# Substitutions in a minibinder against an Enterococcus protein

The target was an Enterococcus protein with a putative pyridoxamine 5'-phosphate oxidase domain, and this sequence may cover only one domain. Its site consisted mostly of strands and loops, with hydrophobic side chains bordered by charged ones.

Target: MSNRRKKENTCNELVVIMTTNAMRFPEVQAFWKPCRKLNTYSMLFCMEEEDLIASCLKANPRGSVCIFNLETEHVLLLKGIFTQVKVTKLQLEDYFVQYEEMKQRMTPIVFEFQSLTKEELTIY

Starting binder, 72 residues: RRVRNSVRQERRFGDFLVVRIEREDFDGRVFRFIIHVRFPDGRRVTITIVIRRRGPDSDDFDFRVFIRRERR

Predicted complex (target, then binder):
């Protein structure tokens, strides 16, 4: 039986998406607790359909994900492709532990990120 | 000061983090994102991501990351 409360939210990780807008300028947005698929090097991101980053990802699926470990100061840069995916309400509740708070405020949209490259960044 | 666009984006990550992001643009080539993180116990961390376009027409970017912990 799956325990939805196994993933304790003591996370010291901040996850940031970088994409580009129509002017080819970078856009950055922070996310917490994307659903990570251990076997595919992919992540699922749930965001508001009205977010600027959602419109950017629909127009240009190429982007980057930065994972900041705020405790160890390790920074991982992933470059890859975002694809909009359709998920059921049950999947939303399972994948995104605090989806209930989100659904009261917004229309959710989900993107799957597939990493193509990995790089550890130096902290200055 | 050339172009400065400060966009407040505040999000809560569970009970531990409040995140605010500011954006600064310089001449369309250098972009700075300042992410302010505040923990429930009052600790603050500032993450700065400096993004530089590799060439005038390139869609490739270089990333530089700074992490600063606030002192009391």
């Amino acid at each position: 039986m799956s325990n939805r409360r196994k993933k304790e939210n003591t996370c010291n990780e901040l996850v940031v998406i970088m994409t580009t807008n129509a002017m080819r300028f970078p856009e950055v947005q922070a996310f917490w607790k994307p659903c990570r698929k251990l076997n595919t090097y992919s992540m699922l991101f749930c965001m508001e359909e009205e977010d600027l980053i959602a419109s950017c990802l629909k127009a240009n699926p190429r982007g980057s994900v930065c994972i900041f470990n705020l405790e160890t100061e390790h920074v991982l840069l992933l470059k890859g492709i975002f694809t909009q995916v359709k998920v059921t309400k049950l999947q939303l509740e399972d994948y995104f532990v605090q989806y209930e708070e989100m659904k009261q405020r917004m229309t959710p949209i989900v993107f799957e990120f597939q990493s193509l490259t990995k790089e550890e960044l130096t902290i200055y | 000061r050339r172009v400065r666009n400060s966009v407040r984006q505040e999000r809560r990550f569970g009970d531990f983090l409040v995140v605010r992001i500011e954006r600064e643009d310089f001449d369309g080539r250098v972009f700075r994102f300042i992410i302010h993180v505040r923990f429930p116990d009052g600790r603050r961390v500032t993450i700065t991501i400096v993004i530089r376009r590799r060439g005038p027409d390139s869609d490739d970017f270089d990333f530089r990351v700074f992490i600063r912990r606030e002192r009391r």

All structures and binding outcomes here were predicted, with no affinity measurements behind them. Each design was built on and compared with the template, the best binder up to that point. Substitutions always refer to the binder.

## 1. R11K, F33H, R64F, V65M

Binder R11 formed a salt bridge with target D51, F33 lay against target P26 and V28, and R64 against target Y124. Binder V65 touched target F68, V75 and I123 and shared a backbone hydrogen bond with Y124.

These substitutions are expected to hurt. M65 found other hydrophobic partners, including target M18, but the salt bridge, both Y124 contacts and position 33's contact with P26 disappeared, probably outweighing that gain.

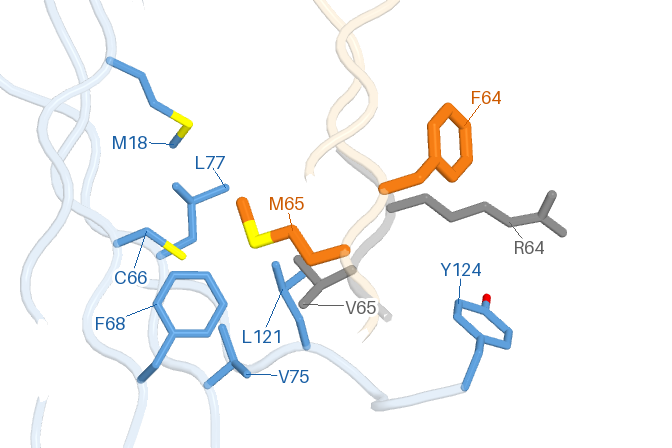
V65M and R64F (old side chains gray, new orange) with target M18, F68 and Y124 (blue). The close-ups each come from a single predicted structure, whose polar contacts are dashed; the text follows the consensus of the predictions, so the two can differ.

## 2. R12F, R23N, I51W, R53F

Binder R12 had no steady partner, R23 paired with target E27, I51 touched target P26, and R53 hydrogen-bonded to the backbone of target R24.

The combination is expected to hurt. The binder shifted, with W51 reaching target M18 and T19 and F53 resting on R24. Extra packing apparently could not replace the lost hydrogen bond and the salt bridges to target E27 and D51.

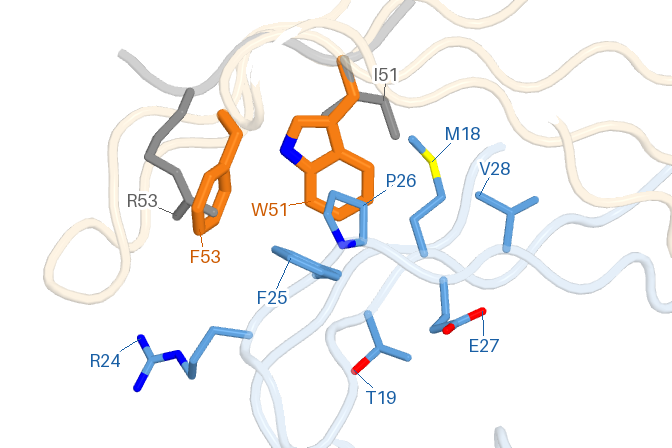
I51W and R53F with target M18, T19, R24 and P26.

## 3. R11S, R53F

These arginines engaged target D51 and the R24 backbone, respectively. Replacing both is expected to hurt. S11 had no lasting contact, while F53 leaned on target R24 and F25. The polar bonds seemed worth more than relieving the like-charge approach to R24.

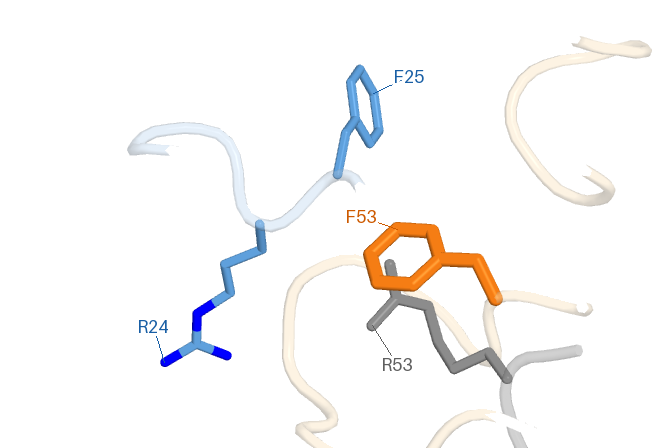
R53F with target R24 and F25.

## 4. F13Y, F39D

Binder F13 sat against target A30, F31 and W32, while F39 grazed target L70. The pair is expected to make little difference and was not kept. Y13 touched target W32 and Y99, perhaps an even trade, and D39 had no steady partner.

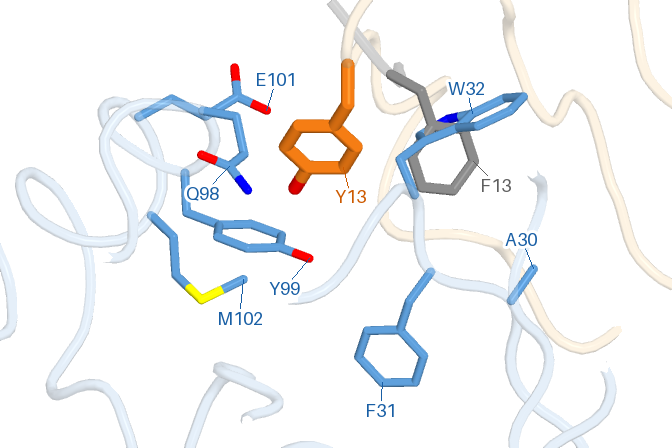
F13Y with target A30, F31, W32 and Y99.

## 5. F33L, R64P

Binder F33 covered target P26 and V28, and R64, in strand 5, touched target Y124. This pair is expected to hurt greatly. L33 kept only V28, and P64 still touched Y124. Proline lacks a backbone NH and may have strained the strand that bonded to the target, though its effect was not isolated.

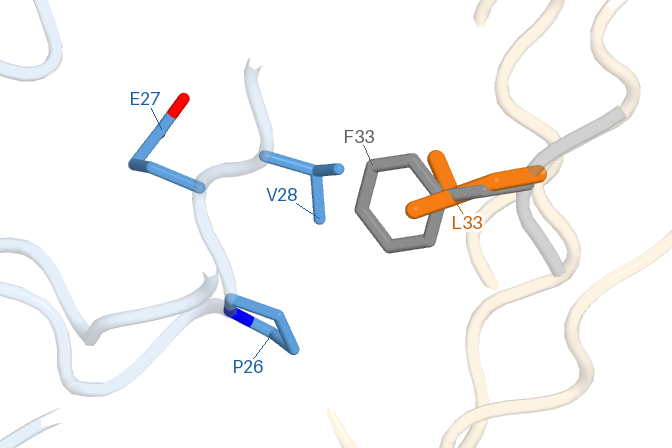
F33L with target P26, E27 and V28.

## 6. V37L, F63V

Binder V37, in strand 3, only skimmed target L14 and L70, while F63, in strand 5, contacted target M18, L77 and K79.

Together they are expected to help, and this design became the template. L37 settled against L70, V63 kept L77, and binder F16 and I35 gained target E13 and L14, respectively. Added reach on one strand and less bulk on another may have seated the sheet better.

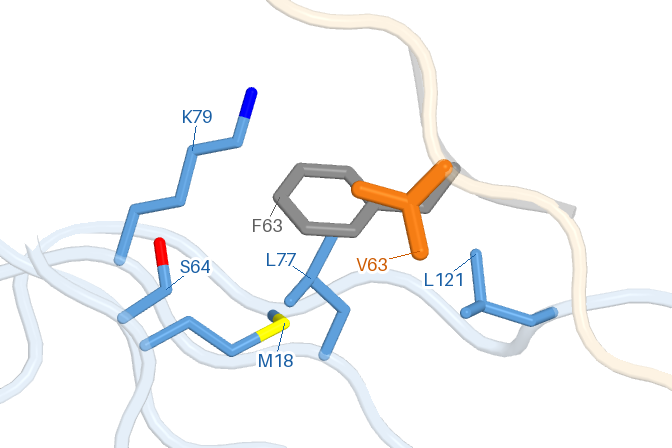
F63V with target M18, L77 and K79.

## 7. G14L, L17V, D57G, I67M

Binder G14 brushed target W32, L17 had no steady partner, D57 made a backbone hydrogen bond to target R24, and I67 touched target E73 and I123.

The set is expected to help, and all four were carried forward. Binder L14 reached from its loop to target C11 and V97, M67 kept the same partners, and V17 and G57 held nothing. The new hydrophobic contact was a plausible cause, although no substitution was tested alone.

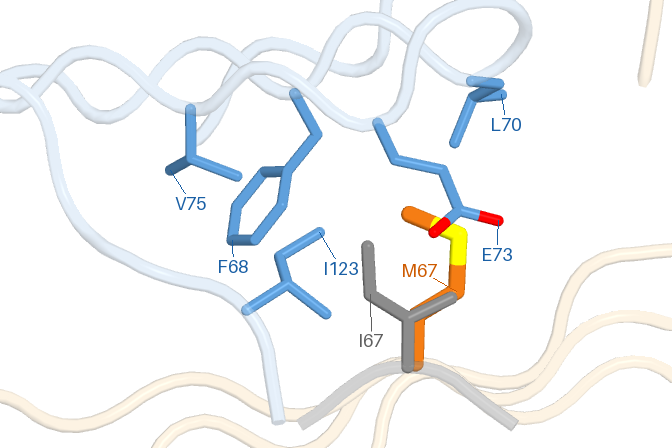
I67M with target F68, E73 and I123.

## 8. L14I, F16G, R23P, G28D

Binder L14 touched target C11 and V97, and F16 touched target E13, L14 and L70. Binder R23 bonded to target E27 and the P26 backbone, while G28 grazed target F25.

These changes are expected to hurt. The binder moved, I14 met target W32, D28 met F25, and G16 and P23 lost contact. Trading arginine's bonds for a proline within strand 2 probably contributed.

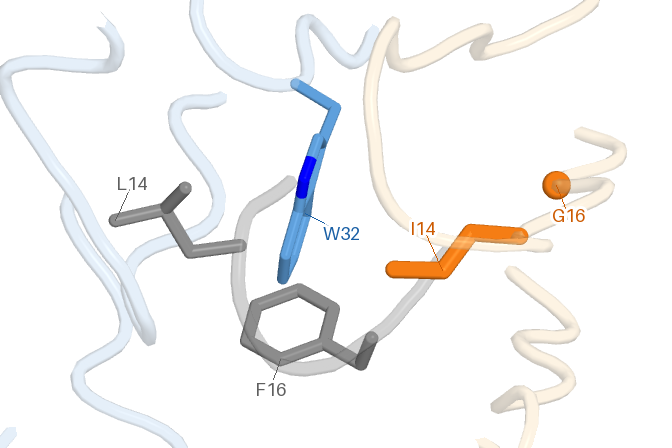
L14I and F16G with target W32, the old binder overlaid on the new pose.

## 9. F16G, R69T

Binder F16 lay on target E13, L14 and L70, and R69 bonded to target E73 and the L70 backbone.

Little net effect is expected, and the template stayed. Neither new residue held the target, but binder D15 gained a hydrogen bond to target W32 and a salt bridge to K33, and binder V17 reached W32. Rearrangement around the glycine may have compensated.

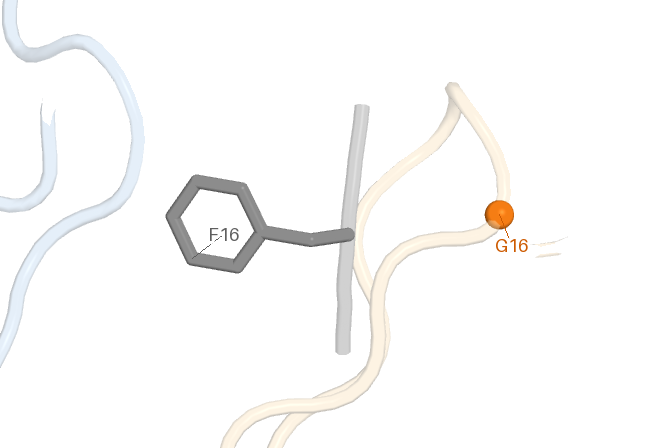
F16G, the old binder overlaid on the new pose, with no target residue near enough to draw.

## 10. R12E, L14F, R23Q, V65A

Binder R12 made a backbone hydrogen bond to target W32, L14 touched target C11 and V97, and R23 held target P26 and E27. Binder V65 nestled among target F68, V75, L121 and I123 and bonded to Y124.

This design is expected to hurt binding. E12, F14 and Q23 made glancing contacts at most, and A65 kept only F68. Alanine was probably too small for that patch, one of several possible costs.

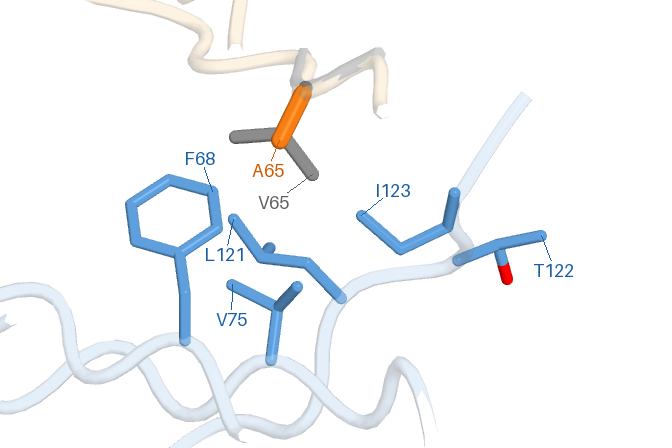
V65A with target F68, V75, L121 and I123.

## 11. R11H, F66L

Binder R11 lay along target Q29 and bonded to the A30 backbone and D51, while binder F66 rested on target Y124. The pair is expected to hurt. H11 lost all those partners and L66 only brushed target I123 and Y124, suggesting that both lacked the reach of the originals.

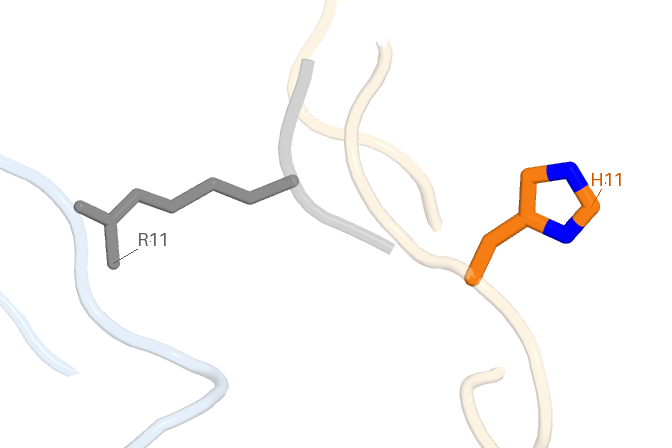
R11H, the old binder overlaid on the new pose, with no target residue near enough to draw.

## 12. I47T, G57Y, V63M, M67R

Binder I47 touched target F68, V63 target L77, and M67 target E73 and I123; G57 had no steady partner.

The set is expected to neither help nor hurt appreciably, and was dropped. T47 kept F68, Y57 stayed free, M63 added target M18 and C66, and R67 formed a salt bridge with E73. A shift in the pose separated binder F13 from target W32 and binder I49 from F68, possibly cancelling the gains.

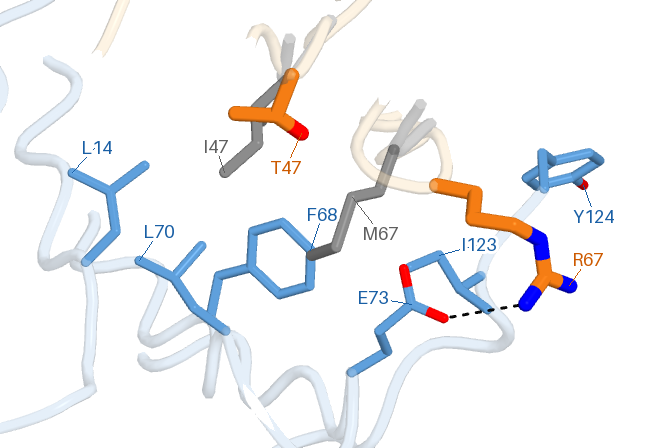
M67R and I47T with target F68, E73 and I123.

## 13. F31D, I49L

Binder F31 covered target F25 and P26, and I49 touched target F68. Changing both is expected to hurt. L49 added target V28, but D31 kept only P26, and binder V65 lost target L121 and I123. A carboxylate probably suited those nonpolar rings poorly.

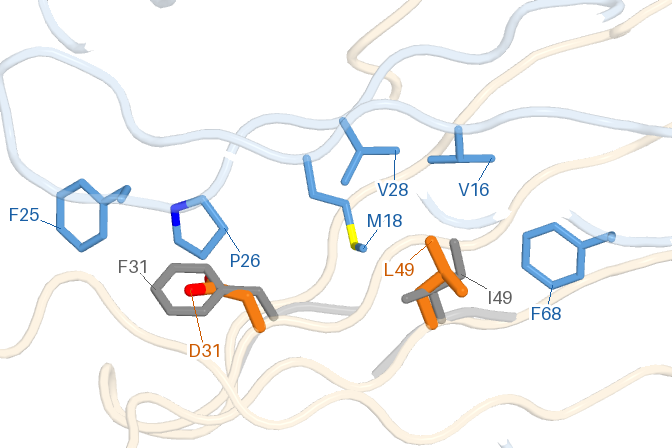
I49L and F31D with target F25, P26, V28 and F68.

## 14. R12N, L14T, R23L, F61S

Binder R12 bonded to target W32, L14 touched target C11 and V97, R23 held target P26 and E27, and F61 also rested on P26.

The combination is expected to hurt severely. The binder could not be placed reliably, so no new contacts could be read. Disturbing several anchors at once may have been responsible.

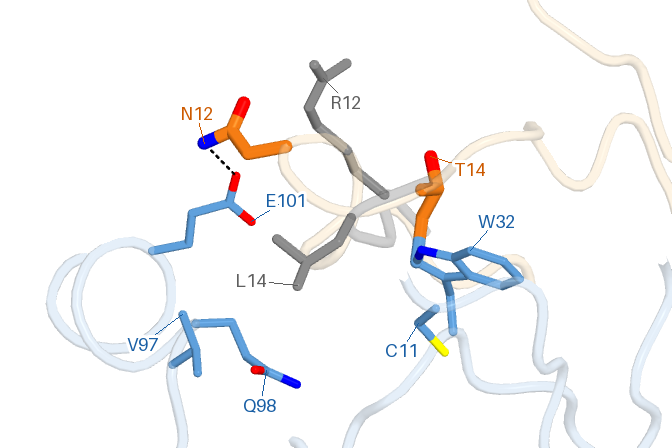
L14T and R12N with target C11, W32 and V97.

## 15. R11Q, R23M, F33M, I49M

Binder R11 and R23 supplied the salt bridges to target D51 and E27, F33 spanned target P26 to V28, and I49 touched target F68.

These are expected to hurt substantially. The binder shifted and Q11 lost contact. M23 touched target P26 and V28, M33 only V28, and M49 target M18, C66 and F68. Flexible hydrophobic chains apparently could not stand in for the charges and the aromatic ring.

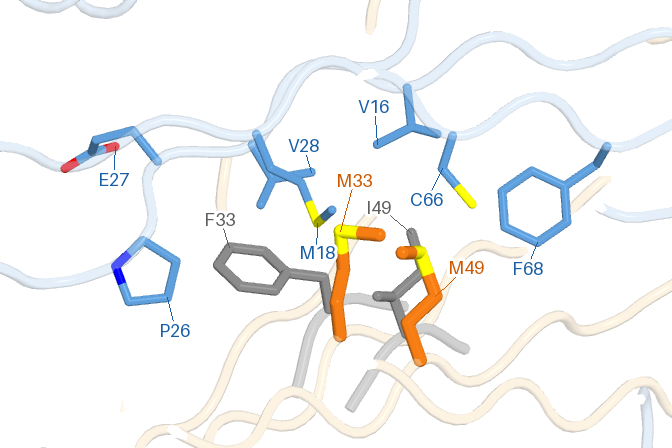
I49M and F33M with target M18, V28, C66 and F68.

## 16. V7A, F61I

Binder V7 skimmed target Q29, and F61 lay on target P26. Although both stayed hydrophobic, the substitutions are expected to hurt greatly. A7 held nothing, and I61 left P26, making a backbone hydrogen bond to target K79. Aromatic rings stack well on proline, so losing F61 was the likelier cause, though not an isolated one.

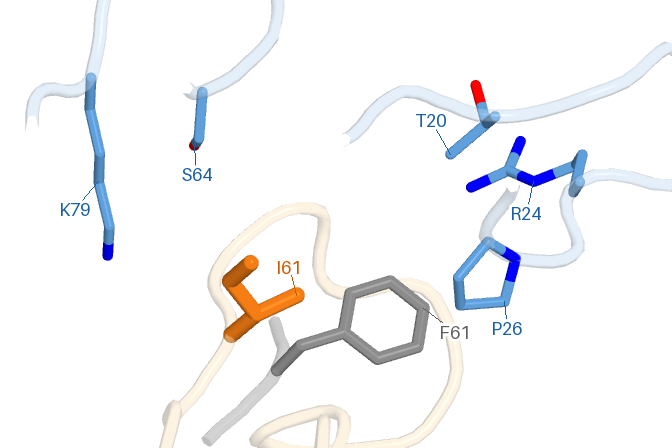
F61I with target P26 and K79.

## 17. L37R, F39M

Binder L37 touched target L14 and L70, and F39 shared L70. This pair is expected to hurt. Both replacements kept L70, and R37 hydrogen-bonded to the backbone of target C11 and E13. Binder L14 and F16 lost contacts in that same stretch, suggesting that arginine displaced useful packing.

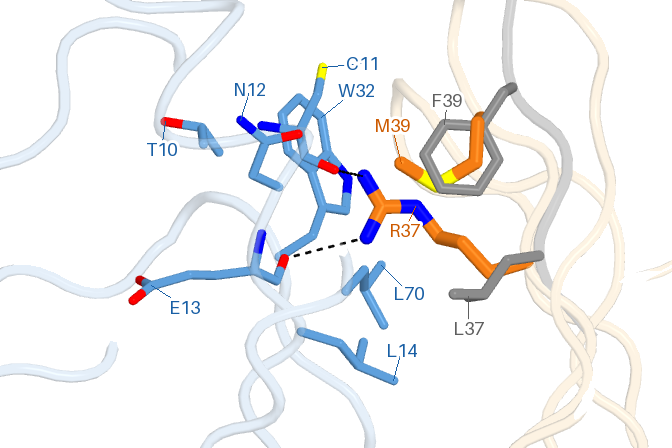
L37R and F39M with target C11, E13, L14 and L70.

## 18. G28R, R69T

Binder G28 grazed target F25 from a loop, and R69 bonded to target L70 and E73.

Together they are expected to hurt badly. R28 lay against F25, and T69 lost both bonds. R69T had been tolerated in design 9, so either the loop needed its glycine or that design's compensating contacts had masked the cost.

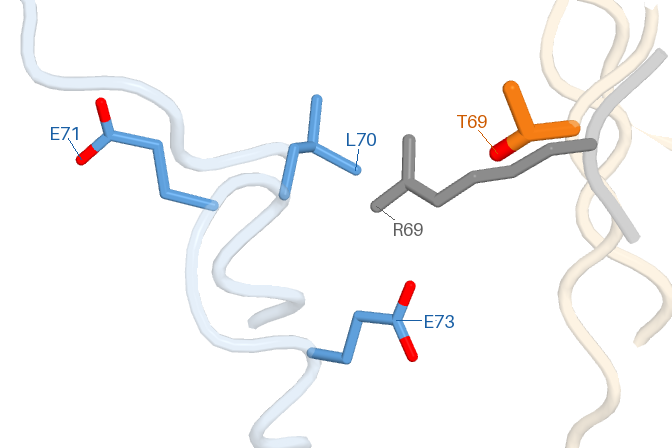
R69T with target L70, E71 and E73.

## The final binder and what the target favors

Design 7 was the best overall, carrying G14L, L17V, V37L, D57G, F63V and I67M. It was predicted to bind better than the start, with a confidently modelled interface.

Final binder: RRVRNSVRQERRFLDFVVVRIEREDFDGRVFRFIIHLRFPDGRRVTITIVIRRRGPGSDDFDVRVFMRRERR

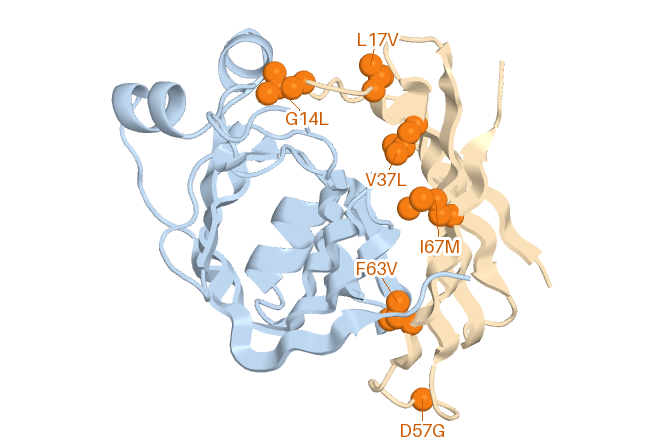
The final complex, with the target pale blue, the binder pale orange and the substituted side chains as orange spheres.

Since substitutions always came in groups, single-position preferences remain inferences. The predictions favored aromatic rings at binder 31, 33 and 61 around target P26, and at 66 against target Y124. They favored moderately sized hydrophobic side chains elsewhere: leucine at binder 14 against target C11 and V97, leucine at 37 against target L70, valine at 63 against target L77, and valine at 65 on the target F68 patch, its backbone bonded to Y124.

Around that packing, they favored arginines at binder 11 and 23 for target D51 and E27, at 53 for the target R24 backbone and, less certainly, at 69 for target E73. Binder 13, 16 and 67 appeared more adaptable. The predictions argued against prolines in strands, replacing binder G28, charges at binder 31 or 37, and giving up salt bridges or the rings around P26 for extra packing elsewhere.